Q: What surface does this antibody Fv cover on its target, a helix-turn-helix transcriptional regulator from Actinomyces?

The target sequence is: MMRASSASRPDLVLSALLVDQAEPWVTTTRRLARSGASAREAARALDWSERTLRRRMLKNFGYGYATLVRVERAHRARSLLQRGLSPADVSAMTGYADQSHLTREFARMVGVTPAQFSEAAKRSTLLPSGSSTVA

The starting antibody is: VH: EVKLVESGGGLVQPGGSLRLSCATSGFTFSDYHMAWVRQPPGKALEWLAFIDRELEDSTTDYSASVKGRFTISRDNSQSILYLQMNTLRAEDSATYYCARNDFRNPEDVYWGQGTLVTVSA VL: QVLMTQTPLSLPVSLGDQASISCRSSQSLQLSPDDNDLEWYLQKPGQSPKLLIYKASNRASGVPDRFSGSGSGTDFTLKISRVEAEDLGVYYCFQDLFDYATFGGGTKLEIK

A: It covers a mostly helical surface rich in positive charge, including Arg51, Arg54, Arg55, Arg56 and Lys59, along with Leu12, Leu58, Phe61 and the loop from Gly62 to Gly64. Antibody residues are marked heavy or light and numbered sequentially along each chain; unmarked residues are the target's. All structures and outcomes here are computed predictions, plausible but not verified by measurement.

Q: What happens with heavy p.Phe50Glu + p.Glu56Tyr + p.Arg104Tyr?

A: Initially, heavy Phe50 rests against Arg55. Heavy Glu56 forms a salt bridge with Arg54, touches Tyr63, and hydrogen-bonds to Thr67 and the Gly64 backbone, while heavy Arg104 bonds to the backbones of Asn60 and Phe61. The candidate ranks worse, so the starting design remains the baseline. No reliable binding position emerges. Lost polar contacts may be responsible, but no single substitution can be blamed.

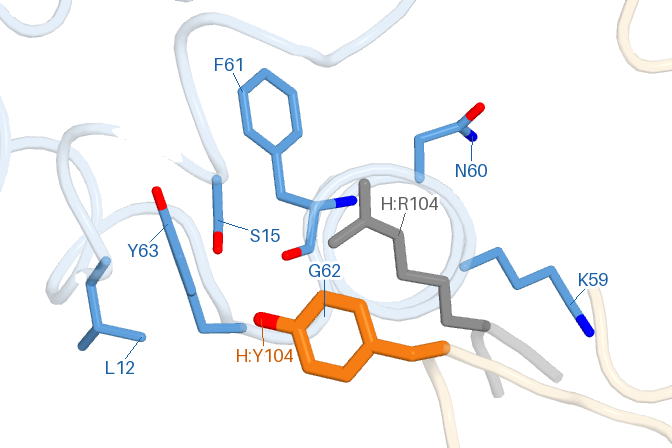
Heavy p.Arg104Tyr is overlaid on the earlier pose near Asn60, Phe61 and Gly62, with the old side chain gray, the new one orange and target residues blue. Dashes in these pictures mark polar contacts in a single prediction; the description keeps to bonds found in a majority of the models.

Q: What about light p.Asp35Thr + p.Phe98Asn?

A: Light Asp35 in CDR-L1 has no persistent target contact, and light Phe98 in CDR-L3 only grazes Arg51, Thr52 and Arg55. This pair ranks far higher and becomes the baseline. Light Thr35 remains unengaged, but light Asn98 hydrogen-bonds to Arg56. Elsewhere, light Asp99 gains a salt bridge with Arg51, and heavy Arg104 loses its bonds to the target backbone. A small amide may suit this charged patch better than a ring, though either substitution could contribute.

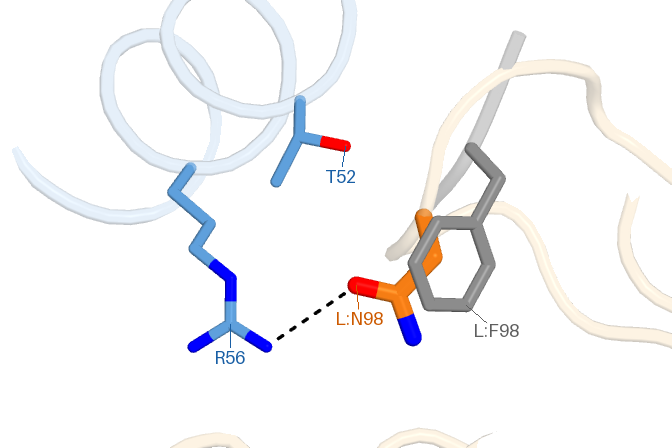
Light p.Phe98Asn is shown with Thr52 and Arg56.

Q: How does heavy p.Phe103Tyr + heavy p.Arg104Met + light p.Ala101Pro fare?

A: In CDR-H3, heavy Phe103 lies against Arg55, Leu58 and Lys59, and heavy Arg104 against Lys59, Phe61 and Gly62. Light Ala101 just brushes Arg55. The combination is expected to enhance affinity, and all three are kept. Heavy Tyr103 retains the ring's contacts and adds a hydrogen bond to Arg55, heavy Met104 covers Phe61 and Gly62, and light Pro101 still only brushes Arg55. The added bond and the removal of a positive charge near Lys59 may both help, but their effects cannot be separated here.

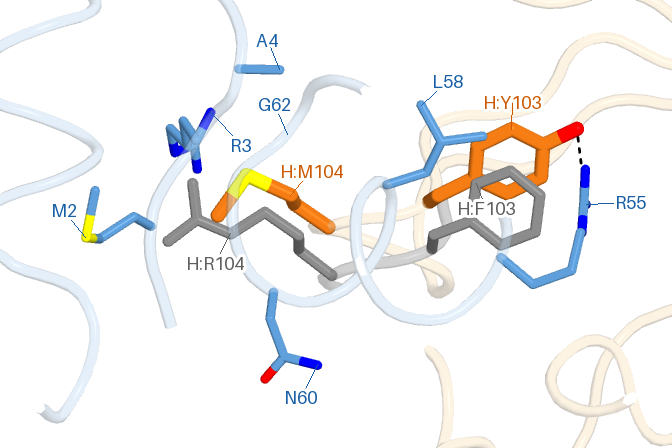
Heavy p.Phe103Tyr + p.Arg104Met appear with Arg55, Leu58, Asn60 and Gly62.

Q: And light p.Leu31Pro?

A: Light Leu31 in CDR-L1 now contacts Lys59 and Asn60. The candidate ranks better and is carried forward. Proline only skims Glu23 and Arg56, but the heavy chain's contacts shift: heavy His33 and heavy Phe50 meet Leu58, and the heavy Leu55 backbone bonds to Arg70. Heavy Asp52 and heavy Glu56 lose their salt bridges with Arg54. Proline may act indirectly, restricting its loop and changing how the antibody sits.

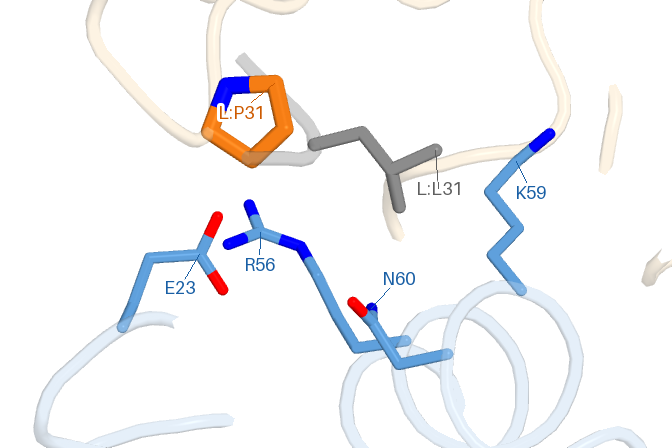
Light p.Leu31Pro is shown among Glu23, Arg56, Lys59 and Asn60.

Q: What does light p.Ser32Tyr do?

A: Light Ser32, in the same loop, touches and hydrogen-bonds to Glu23. The ranking is essentially unchanged, so serine stays. Tyrosine lies against Glu23 and Asn60 and bonds to Trp25 and Asn60, while the Arg54 salt bridge passes from heavy Asp61 to heavy Asp52. Extra contacts here bring no clear predicted benefit.

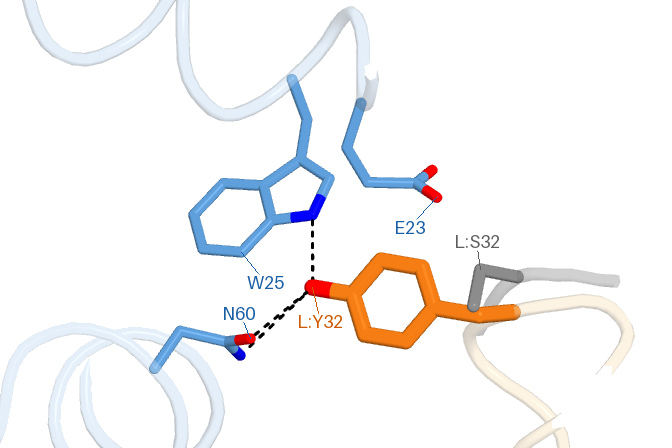
Light p.Ser32Tyr appears beside Glu23, Trp25 and Asn60.

Q: What comes of heavy p.Asp52Ser?

A: Heavy Asp52 in CDR-H2 has only marginal contact with Leu58 at this stage. The substitution ranks higher and joins the baseline. Serine makes no lasting target contact, so contacts do not explain the gain. One possibility is that an unpaired charge beside a nonpolar residue is costly.

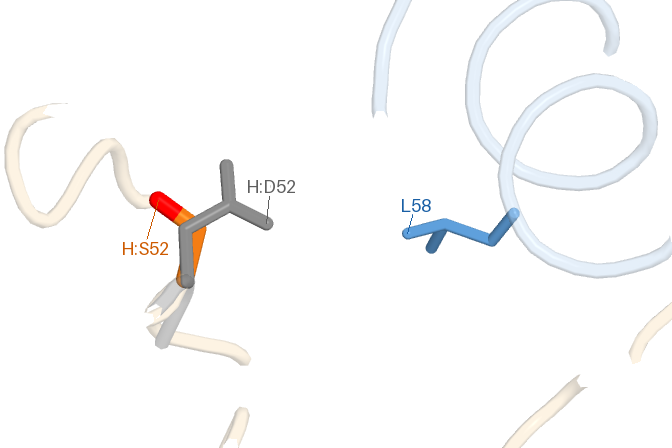
Heavy p.Asp52Ser is shown with Leu58.

Q: How about light p.Pro31Arg?

A: Light Pro31 scarcely reaches Arg56. This candidate ranks about level with the baseline, which keeps proline. Arginine contacts Lys59 and hydrogen-bonds to Asn60, but the light Leu97 backbone loses its bond to Arg56. The gains and losses may cancel.

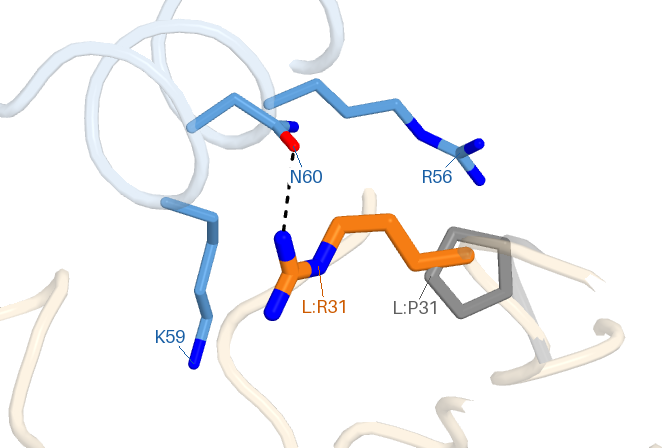
Light p.Pro31Arg appears with Arg56, Lys59 and Asn60.

Q: What follows from heavy p.Glu56Ser + light p.Asp37Gln + light p.Pro101Asp?

A: Heavy Glu56 touches Tyr63 and bonds to Thr67 and the Gly64 backbone. Light Asp37 rests against Lys59, and light Pro101 now against Arg55. The candidate ranks far worse, and its placement on the target is uncertain. Serine may be too short to make glutamate's hydrogen bonds, though either light-chain substitution could also be at fault.

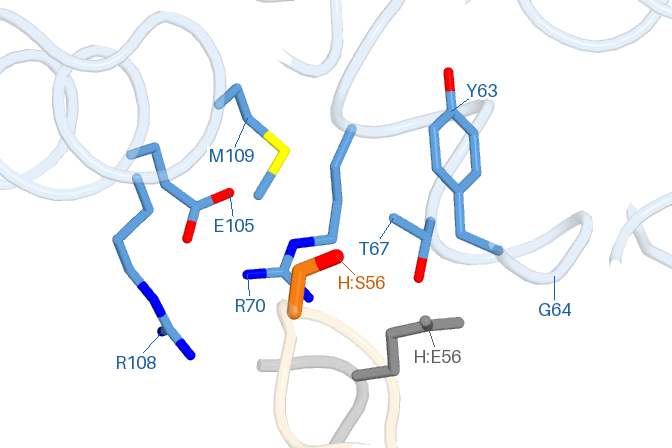
Heavy p.Glu56Ser is overlaid on the earlier pose near Tyr63, Gly64 and Thr67.

Q: And heavy p.Leu55Arg?

A: Heavy Leu55 in CDR-H2 nestles against Leu12, Arg108 and Met109, with its backbone bonded to Arg70. The substitution is expected to reduce affinity sharply and is set aside. There is no dependable model of its contacts, but a long, positive side chain probably suits this partly nonpolar site poorly, especially with target arginines alongside.

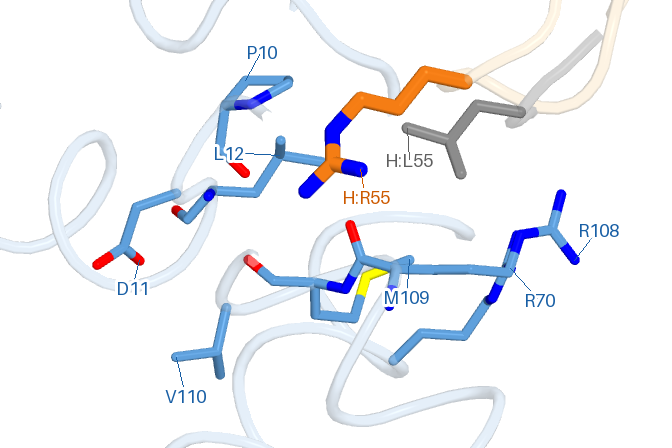
Heavy p.Leu55Arg is overlaid on the earlier pose near Leu12, Arg70, Arg108 and Met109.

Q: What about heavy p.Phe50Asn + heavy p.Asp57Tyr + light p.Asp96Tyr?

A: Heavy Phe50 lies against Arg54 and Leu58. Heavy Asp57 forms a salt bridge with Arg70, as light Asp96 does with Lys59. This candidate ranks far lower, and the complex cannot be placed with confidence. Removing two acids that pair with the basic surface, along with a packing ring, plausibly explains the drop, although each one's share is unknown.

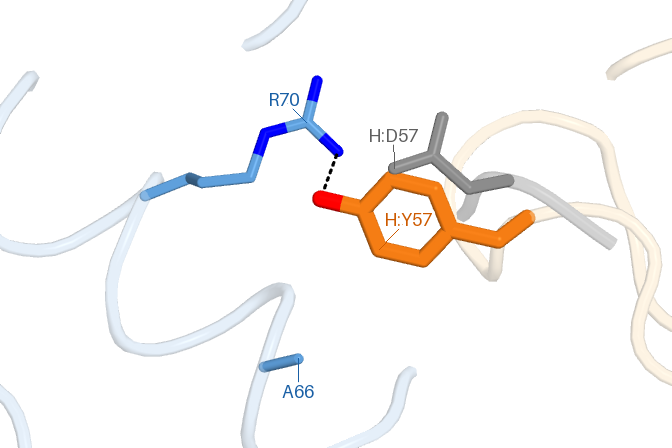
Heavy p.Asp57Tyr is shown with Ala66 and Arg70.

Q: What happens with heavy p.Tyr103Phe, which restores the starting residue?

A: Heavy Tyr103 currently sits against Leu58 and Lys59. The reversal ranks far worse, so tyrosine stays. Phenylalanine touches both residues and Arg55. Heavy Asp61 loses its salt bridge with Arg54, which bonds to heavy Thr59 instead, and light Leu97 loses its backbone bond to Arg56. This isolates the hydroxyl as important in this background. Its earlier bond to Arg55 is absent from the baseline, however, so direct contacts do not explain why.

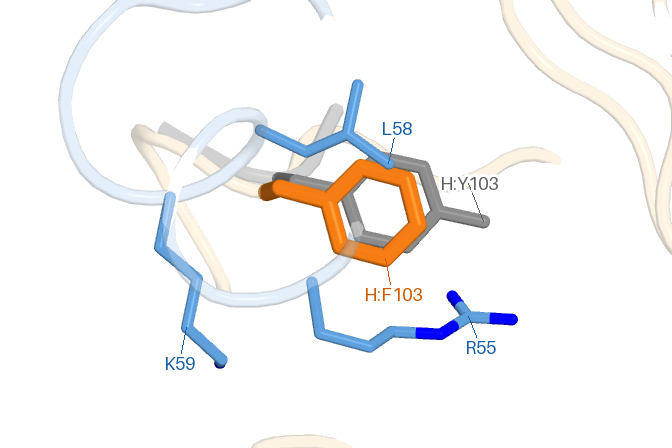
Heavy p.Tyr103Phe appears with Arg55, Leu58 and Lys59.

Q: How does light p.Asp96Trp compare?

A: Light Asp96 in CDR-L3 pairs with the charge of Lys59. Replacing it is expected to reduce affinity greatly, and the baseline stands. Tryptophan leans on Arg55 and bonds to it through its own backbone. Light Asp37 picks up a salt bridge with Lys59, but light Leu97 loses its packing against Arg56 and Lys59. Both the missing charge and the added bulk may matter.

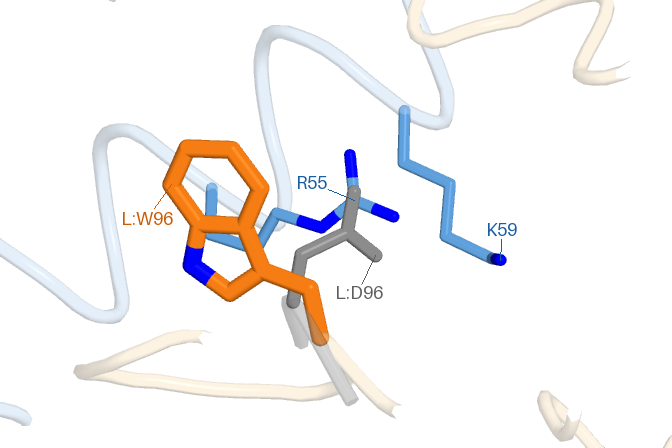
Light p.Asp96Trp is shown beside Arg55 and Lys59.

Q: And light p.Asn98Gln?

A: Light Asn98 hydrogen-bonds to Arg56. The candidate ranks about the same, and asparagine is retained. Glutamine only grazes Thr52, Arg55 and Arg56, and light Leu97 loses its bond to Arg56, while the heavy chain gains contacts with Ser6 and Ala7. Either these compensate, or the Arg56 bonds contribute little.

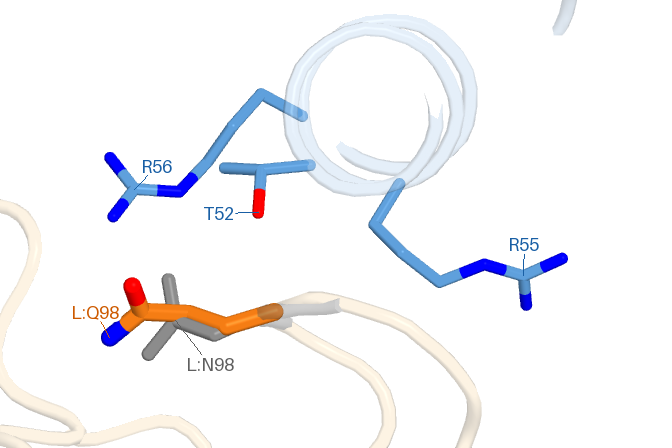
Light p.Asn98Gln appears with Thr52, Arg55 and Arg56.

Q: What does heavy p.Leu55Glu + light p.Leu97Ile do?

A: Heavy Leu55 occupies its site by Leu12, Arg108 and Met109, while light Leu97 touches Arg56 and Lys59. The pair ranks far lower and is dropped. Light Ile97 preserves leucine's contacts, whereas heavy Glu55 makes only a backbone hydrogen bond to Arg108. Lost nonpolar packing at heavy position 55 is the likelier cause, though it is not isolated.

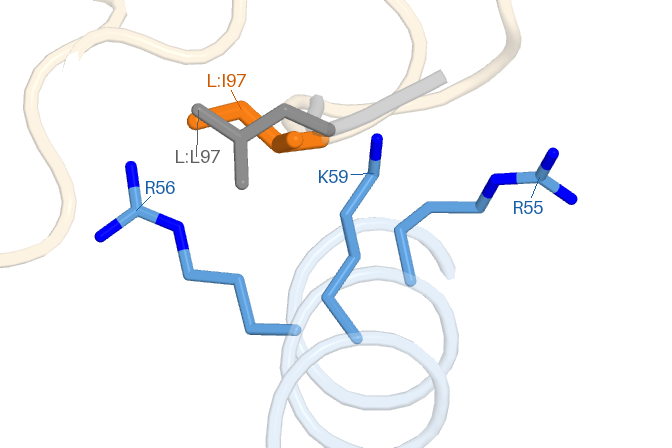
Light p.Leu97Ile is shown with Arg55, Arg56 and Lys59.

Q: How about heavy p.Leu55Tyr + heavy p.Asn105His + light p.Asp96Val?

A: Heavy Leu55 has those same neighbors, heavy Asn105 has no regular target partner, and light Asp96 pairs with Lys59. The combination ranks far worse, with no trustworthy binding arrangement. Tyrosine may crowd the leucine's site, and valine cannot form the salt bridge, but the individual effects are unresolved.

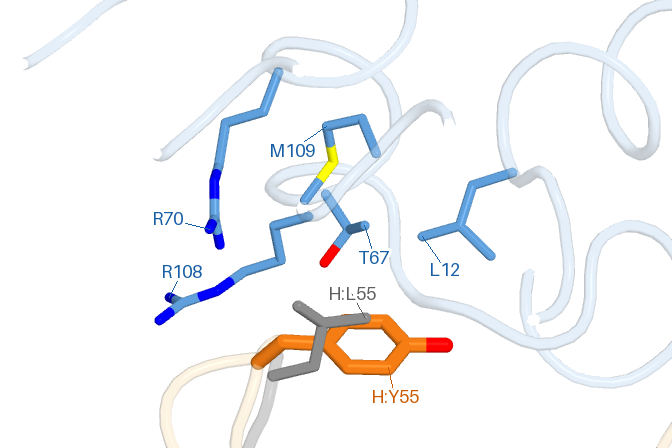
Heavy p.Leu55Tyr appears among Leu12, Thr67, Arg70, Arg108 and Met109.

Q: Which design ranks highest overall?

A: It carries heavy p.Asp52Ser + p.Phe103Tyr + p.Arg104Met and light p.Leu31Pro + p.Asp35Thr + p.Phe98Asn + p.Ala101Pro. It ranks far better than the start, and its interface is predicted with confidence.

Its sequence is: VH: EVKLVESGGGLVQPGGSLRLSCATSGFTFSDYHMAWVRQPPGKALEWLAFISRELEDSTTDYSASVKGRFTISRDNSQSILYLQMNTLRAEDSATYYCARNDYMNPEDVYWGQGTLVTVSA VL: QVLMTQTPLSLPVSLGDQASISCRSSQSLQPSPDTNDLEWYLQKPGQSPKLLIYKASNRASGVPDRFSGSGSGTDFTLKISRVEAEDLGVYYCFQDLNDYPTFGGGTKLEIK

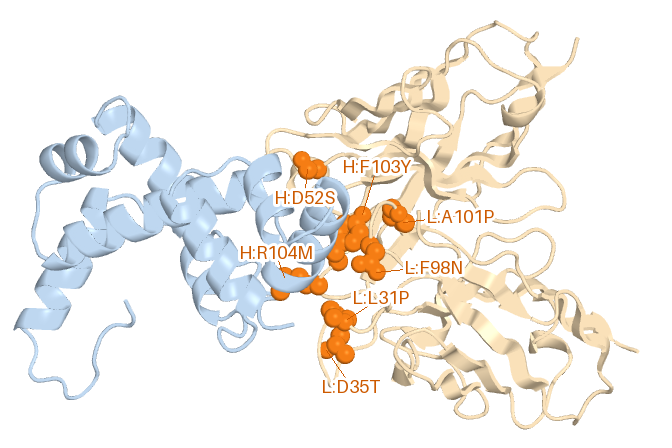
The whole final complex shows the target in pale blue and the antibody in pale orange, with side chains that differ from the start as orange spheres.

Q: What does this target want from a binder?

A: The predictions favor acids placed against its basic residues and uncharged side chains over its nonpolar patches. The clearest preferences are leucine at heavy 55 against Leu12 and Met109, tyrosine at heavy 103 against Leu58 and Lys59, and aspartate at light 96 paired with Lys59.

Contacts and combined substitutions give weaker support to heavy Phe50 on Leu58, heavy Glu56 at Gly64 and Thr67, heavy Asp57 at Arg70, and heavy Met104 on Phe61. In the framework, heavy Asp61 pairs with Arg51 and Arg54. Serine is favored over aspartate at heavy 52, while light 31 accepts proline or arginine and light 98 accepts either amide.

The predictions argue against charge, and possibly a large ring, at heavy 55, against removing the hydroxyl at heavy 103, and against trading the acid at light 96 for a bulky or nonpolar side chain.